Binding a DUF433 domain-containing protein with a nanobody

The target, a DUF433 domain-containing protein from the Terrabacteria group: MPLPWIEKSQPEWNFLVSRPHKWRKQLYIKGTKIPASTVWSGTRTNKLTPEEAAENWDIPLKAVLEAIKYCEQNRDLLKMEALEERHLLEAAGIICEPEDSH

The starting nanobody: QVQLVESGGGSVQAGGSLRLSCAASGSRIYFDTMGWFRQAPGKEREGVAALSSSDGMTYYANSVKGRFTVSLDNAKNTVYLQMNSLKPEDTALYYCAASKLYLINPLLPGGYDYWGQGTQVTVSA

Here is the predicted structure of the unmutated complex.
């Protein structure tokens, strides 16, 4: 039986925490299971202001700002983890394709 | 208040095609992930196809590979499921679902907070 998820505080971040994971190292929004990269990528893709993002995901504005800053500082890690996530989905038989151009 | 409304269901013979639509109406909410699920009588609800805005990817169950295509019309905030080469085993109640979040496996129903009422697709032999 696996242990429950445990947040670990990070000294330089007030709203980002680490969670135990076999291979994922990126930080999460404190008190949630939302990875920082979700907020960062979703905000850019949907062209949200940080205030709109905070409302959309129901998290503090300062958490959004930390997620953006953290992700900009850790782009290589995030790229590597996104590739691993896709690999695992494909191994489970899910077909992953780029959205056809439109 | 947001509502997801499916349309486009119906009856068709095997080999035929249908196009399902799902429109989000009401308050303005930005969804990262939108997906299509189906449930046949006596079976578990299963993910069929999904699309994530943040990673720009579409996702399909192996059972619909090459036959179904999910797409999004951003201007109308409407997601579509084009279903081609339909088989009797595709018969099910089809649901549209949406999440504000990126979902690691968007073909699992956990993590979707918004659901439509469903539209029936019936494929006769």

The nanobody's CDR2 and adjoining framework run along the target's I95–E99 stretch, making backbone hydrogen bonds. CDR1 lies against target N46 and L48, while CDR3 reaches target I34, T38, N56, W57, L89 and I94. Residues are numbered sequentially along each chain, not by an antibody scheme.

All structures here are modeled, so every effect on binding is a prediction and not a measurement. Each candidate carries one or two swaps in the nanobody and is compared with the baseline, the best design up to that point.

Problem 1. What does N105->I in CDR3 do? Solution. It is computed to be strongly unfavorable. N105 rests against target L89, but with isoleucine the complex cannot be modeled reliably. A hydrophobic side chain might seem a natural partner for leucine, and the contacts do not explain the loss.

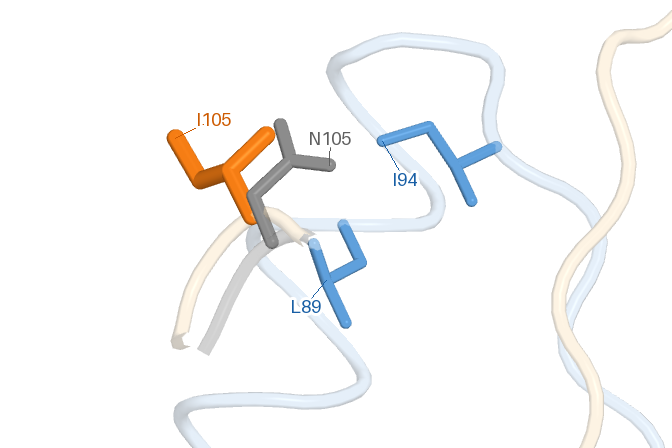
N105->I near target L89 and I94, with the old side chain gray, the new one orange and target residues blue. Dashes in these pictures mark polar contacts in a single prediction; the description keeps to bonds found in a majority of the models.

Problem 2. How does Y59->W in CDR2 fare? Solution. The swap is computed to be highly unfavorable. Y59 lies on a hydrophobic patch of target L89, I94 and C96, and tryptophan leaves the binding geometry uncertain. Its larger ring system may not fit there.

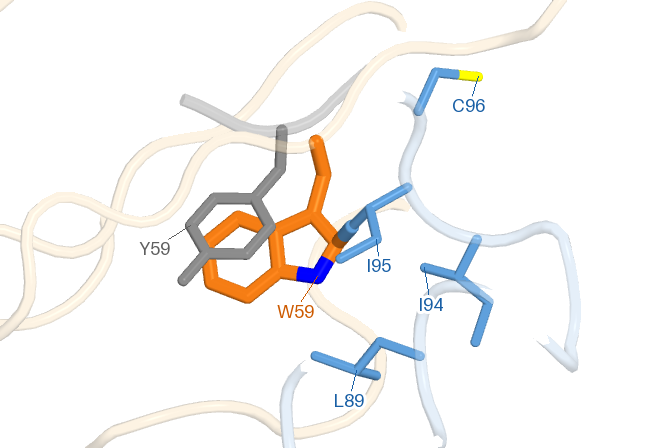
Y59->W beside target L89, I94, I95 and C96.

Problem 3. What follows from Y102->L in CDR3? Solution. The effect is computed to be neutral. Tyrosine sits against target T38, which leucine only grazes, so that contact seems to matter little in this baseline.

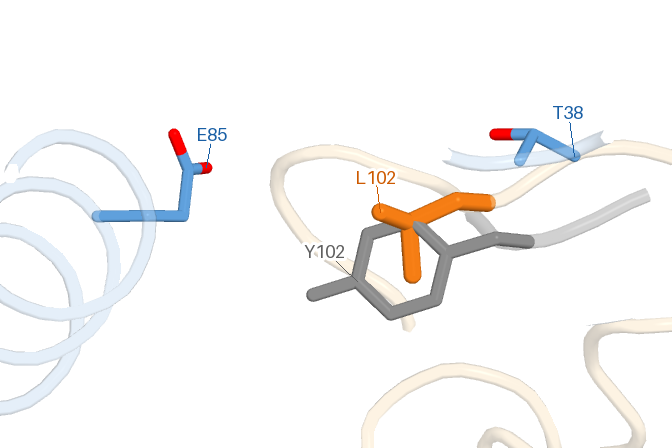
Y102->L with target T38 and E85.

Problem 4. How do Y59->R in CDR2 and N105->Y in CDR3 act together? Solution. The pair is computed to be very unfavorable. Both original residues touch target L89, and the candidate has no dependable binding mode. Placing a charge on a hydrophobic patch is a plausible cost, but either swap could be responsible.

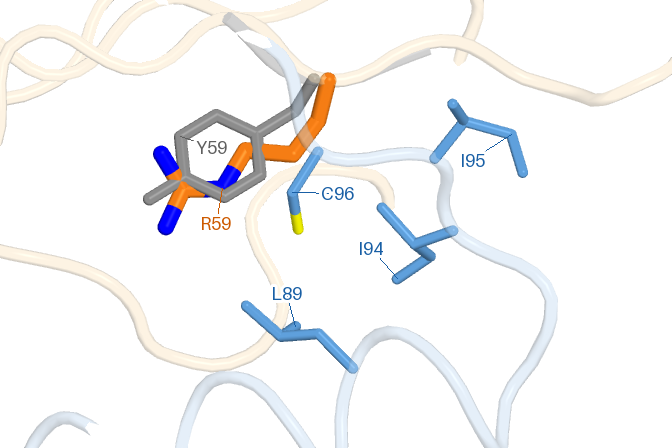
Y59->R near target L89, I94, I95 and C96.

Problem 5. What is the effect of Y30->I in CDR1? Solution. It is computed to make no real difference. Isoleucine keeps tyrosine's contacts with target N46 and L48 and adds packing against target N56. The hydrogen bond to N56 survives, as it comes from the nanobody's backbone.

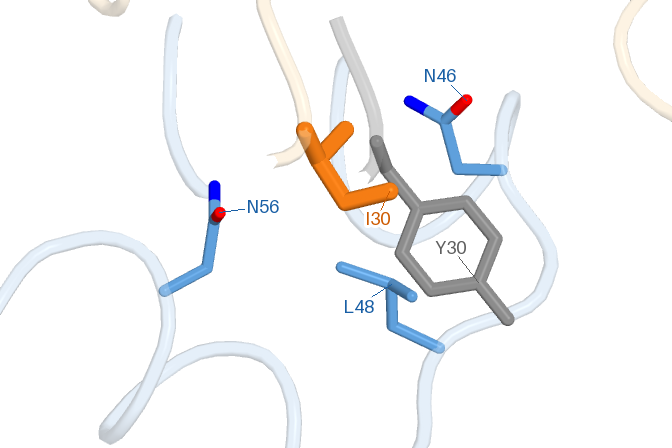
Y30->I among target N46, L48 and N56.

Problem 6. What happens with K100->W in CDR3? Solution. This is computed to be strongly unfavorable. The lysine side chain hydrogen-bonds to the backbone of target N56, and its own backbone bonds to target W57. With tryptophan, no trustworthy complex emerges, probably because a rigid ring cannot stand in for a slender chain tipped with an amine.

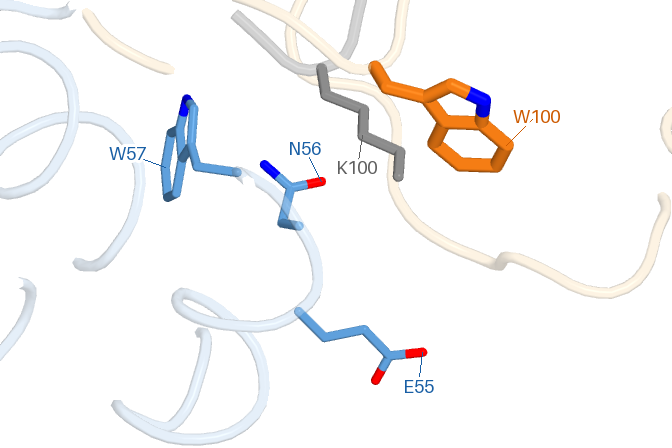
K100->W beside target E55, N56 and W57.

Problem 7. How does a candidate with F31->E in CDR1 and Y102->F in CDR3 compare? Solution. It is computed to be unfavorable. F31 has no lasting target contact, Y102 meets target T38, and after the swaps the nanobody's placement is uncertain. Since leucine is tolerated at 102, the new charge at 31 is a suspect, but neither swap is tested alone.

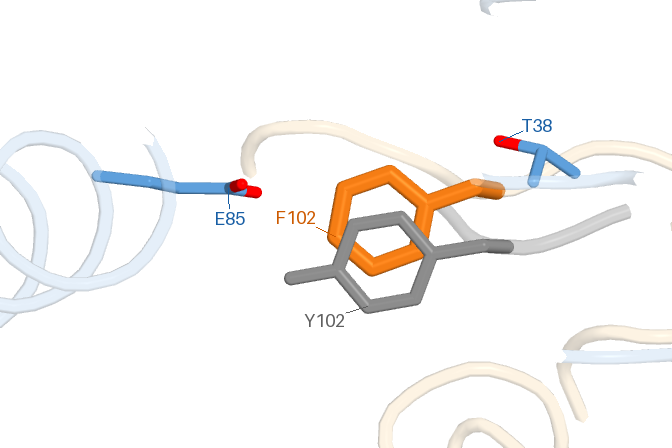
Y102->F with target T38 and E85.

Problem 8. What comes of S53->Y in CDR2? Solution. The result is computed to be about even. Serine only brushes target T45 and N46, whereas the tyrosine's backbone hydrogen-bonds to T45. Elsewhere, nanobody Y102 gains packing and a hydrogen bond with target E85, and nanobody L51 loses target E99. New contacts need not add up to a better design.

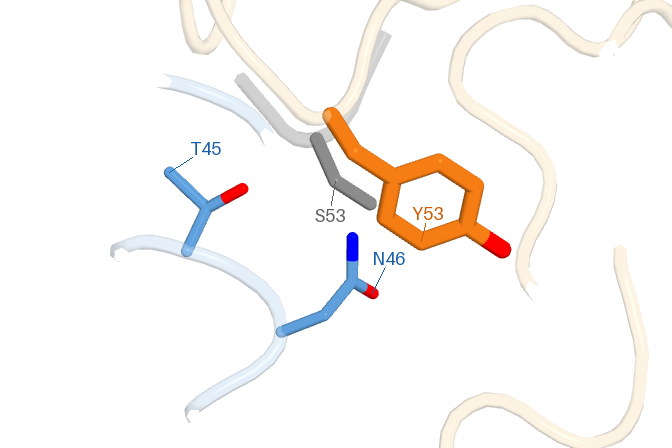
S53->Y next to target T45 and N46.

Problem 9. What do K100->R and Y102->F, both in CDR3, do? Solution. Together they are computed to be unfavorable. K100's bonds to target N56 and W57 and Y102's contact with target T38 give way to an unreliable model. Arginine keeps the charge, but its broad tip may not bond as lysine's does. Y102->F also appears in candidate 7, so it could equally be the cause.

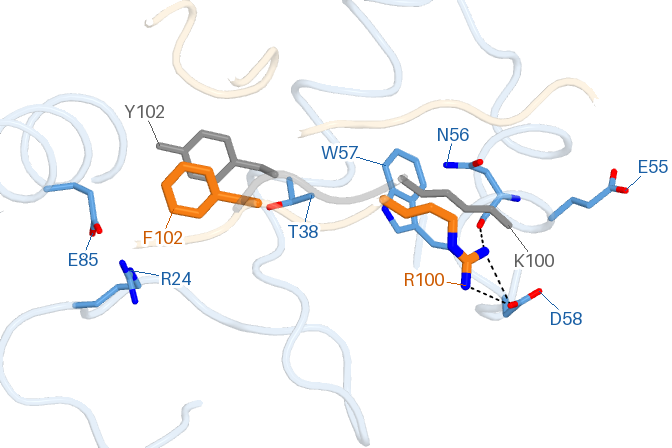
K100->R and Y102->F amid target T38, N56, W57 and E85.

Problem 10. How do L51->V and Y59->I in CDR2 fare? Solution. The combination is computed to be highly unfavorable. L51 touches target E99 and Y59 covers target L89, I94 and C96, but the candidate cannot be placed with confidence. Both swaps shrink a side chain and may leave gaps, though their effects cannot be separated.

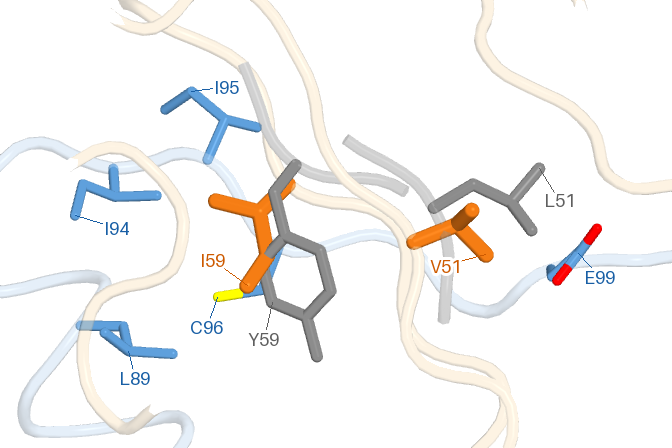
Y59->I and L51->V near target L89, I94, C96 and E99.

Problem 11. What results from M57->R with Y59->M in CDR2? Solution. These swaps are computed to be very unfavorable. M57 nestles against target R86, C96, E97 and P98, adjoining Y59's patch, and the candidate has no well-defined fit. Arginine might be repelled by target R86, or methionine might be a poor substitute for a flat ring.

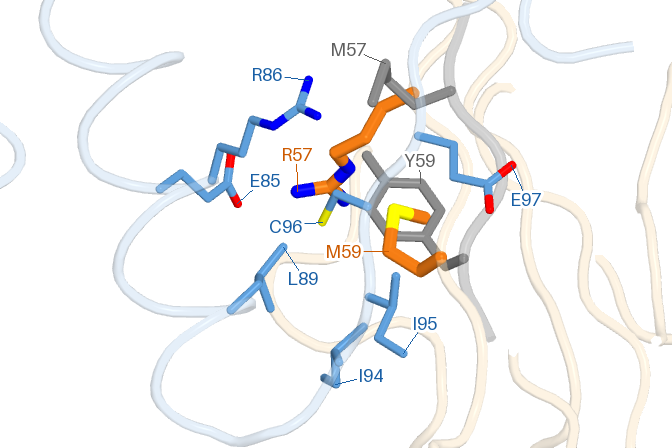
M57->R and Y59->M with target R86, L89, I94, C96 and E97.

Problem 12. What does L51->I in CDR2 do? Solution. It is computed to be neutral. Isoleucine, the same size as leucine, keeps the contact with target E99. The backbone of nanobody S54 gains a hydrogen bond to target S41, without apparent benefit.

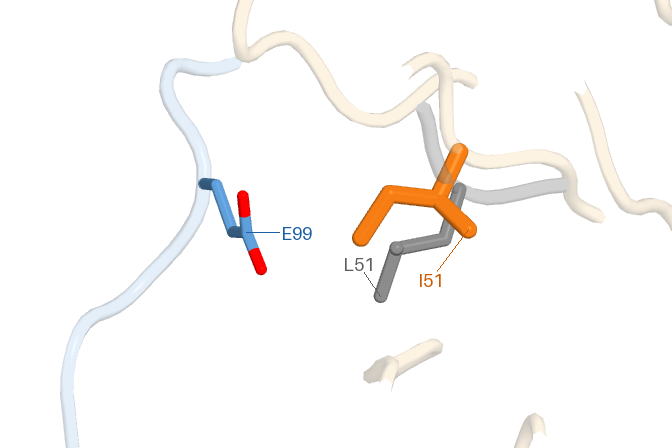
L51->I beside target E99.

Problem 13. What is the effect of Y59->G in CDR2? Solution. The change is computed to be strongly unfavorable. Glycine has no side chain to cover target L89, I94 and C96, and the modeled complex becomes unreliable. Taken with the tryptophan result, this suggests that the patch needs tyrosine's particular size and shape.

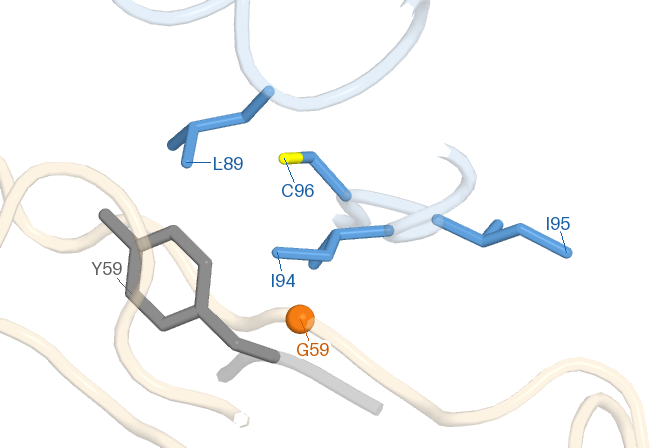
Y59->G near target L89, I94, I95 and C96.

Problem 14. How does Y30->F in CDR1 compare? Solution. Binding is computed to be essentially unchanged. Phenylalanine retains target N46, L48 and the backbone bond to N56, and also leans on N56. Nanobody Y102 again picks up target E85. The hydroxyl at 30 appears dispensable in this baseline.

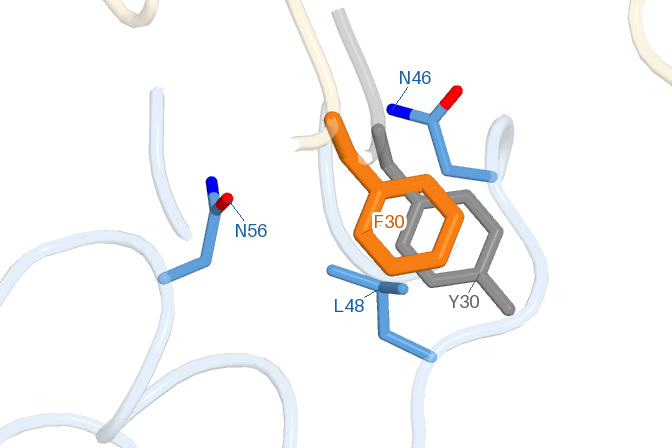
Y30->F among target N46, L48 and N56.

Problem 15. What happens with D55->G in CDR2 and L101->N in CDR3? Solution. The pair is computed to be strongly favorable and becomes the baseline. Position 55 has no steady target contact before or after. L101 presses on target I34, while asparagine only skims target I34, T38 and W57. Nanobody Y30 gains target W57, Y102 trades target T38 for packing and a hydrogen bond with target E85, and nanobody S54 loses its packing against target S41. The E85 bond also appears in neutral candidates, so it is unlikely to be the whole explanation. The loops may settle better, but neither swap can be credited alone.

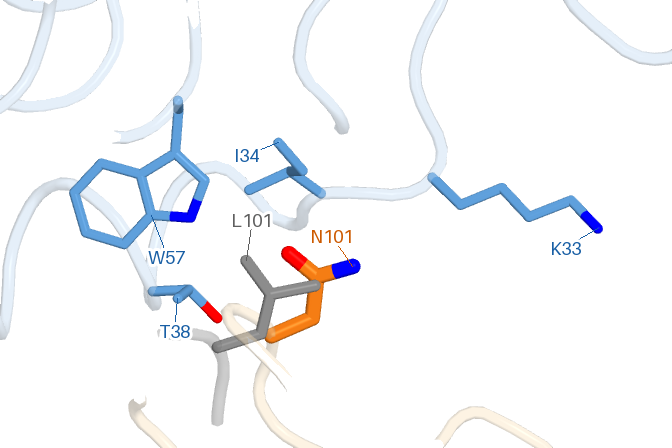
L101->N with target K33, I34, T38 and W57.

Problem 16. What follows from Y30->L in CDR1? Solution. It is computed to be unfavorable. Y30 now spans target G42, K47, L48 and W57, whereas leucine reaches only N46 and L48, keeping the backbone bond to target N56. The ring may matter more in this baseline than in the starting design, where isoleucine is tolerated.

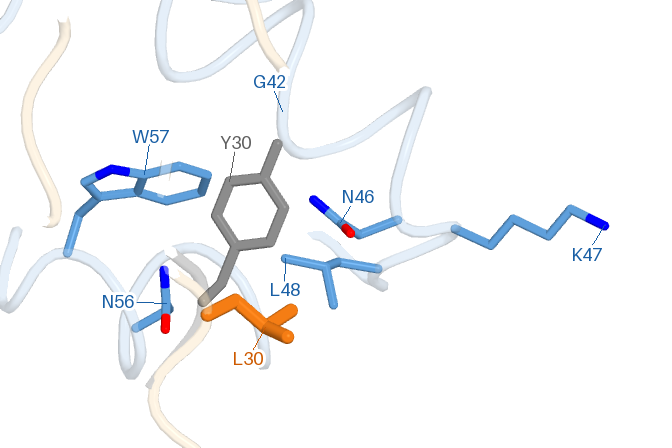
Y30->L among target G42, N46, K47, L48, N56 and W57.

Problem 17. How does I104->F in CDR3 fare? Solution. This swap is computed to be highly favorable and joins the baseline. Isoleucine scarcely reaches target R24, E85 and L89, while phenylalanine settles against target W23, E85, L88 and L89. The larger ring likely fills a mostly hydrophobic hollow. Nanobody Y102 also gains a hydrogen bond to target R24 and packing with target R24 and P35, although nanobody L51 loses target E99.

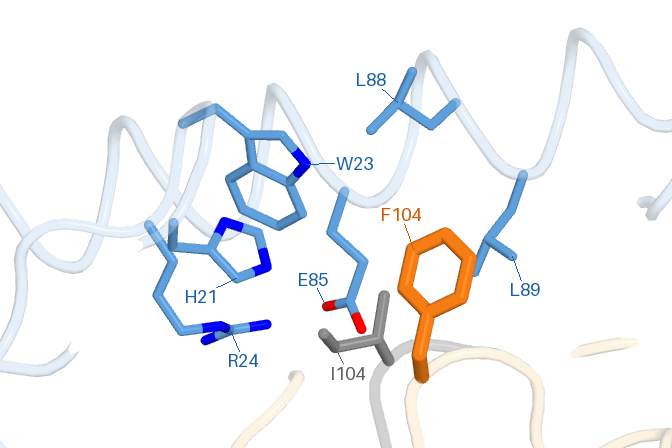
I104->F with target W23, R24, E85, L88 and L89.

Problem 18. What do G56->S in CDR2 and F104->I in CDR3 do? Solution. They are computed to be unfavorable. Serine keeps glycine's backbone bond with target E99. Isoleucine touches target R24 and E85 but gives up W23, L88 and L89. Nanobody N101 loses target I34, and Y102 loses target P35 and its bond to target R24. Given candidate 17, removing the ring is the likely cause, though serine may contribute.

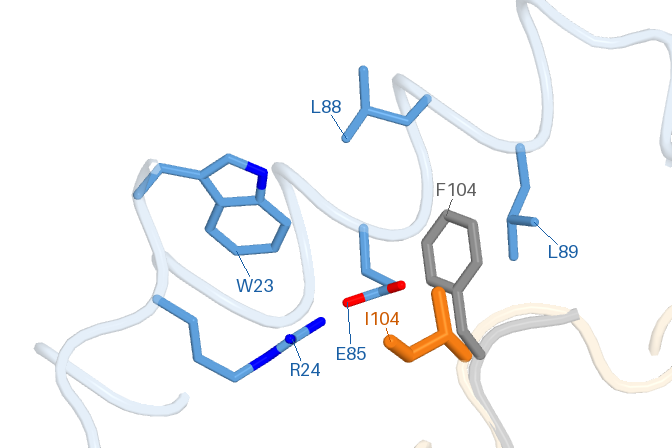
F104->I with target W23, R24, E85, L88 and L89.

Problem 19. What comes of L103->Q in CDR3? Solution. The swap is computed to be neutral, so the baseline stays. Both side chains only graze target E85, which may be why added polarity matters little. Nanobody S53 loses a backbone bond to target S41 at no evident cost.

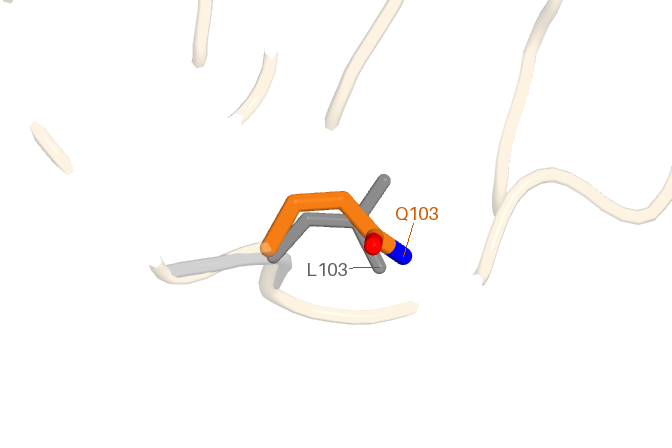
L103->Q, with no target residue close enough to be drawn.

The best design is candidate 17, which carries D55->G, L101->N and I104->F. It has a confidently modeled interface and is predicted to bind far better than the start.

Its sequence: QVQLVESGGGSVQAGGSLRLSCAASGSRIYFDTMGWFRQAPGKEREGVAALSSSGGMTYYANSVKGRFTVSLDNAKNTVYLQMNSLKPEDTALYYCAASKNYLFNPLLPGGYDYWGQGTQVTVSA

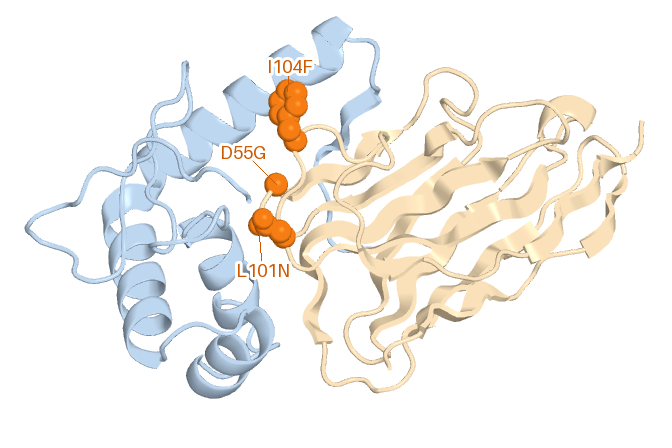
The final complex, with the target pale blue, the nanobody pale orange and side chains that differ from the start as orange spheres.

For this target, the predictions favor aromatic rings on the hydrophobic surface around target L89: nanobody F104 against target W23, L88 and L89, and nanobody Y59 against target L89, I94 and C96. They also favor keeping N105 beside target L89 and the slender K100 bonded to target N56. In the best design, nanobody Y30 spreads across target G42, K47, L48 and W57, and Y102 hydrogen-bonds to target R24 and E85. Nanobody G56, T58 and Y60 form backbone bonds with target E99, E97 and I95, with the nonpolar M57 alongside.

Glycine at 55 and asparagine at 101 are favored as a pair, with the asparagine bonding to the backbone of target K33 in the final model. Nanobody positions 51, 53 and 103 each tolerate a swap without gain. The predictions argue against replacing Y59, putting tryptophan at 100 or isoleucine at 105, and trading the best design's rings at 30 and 104 for smaller aliphatic side chains.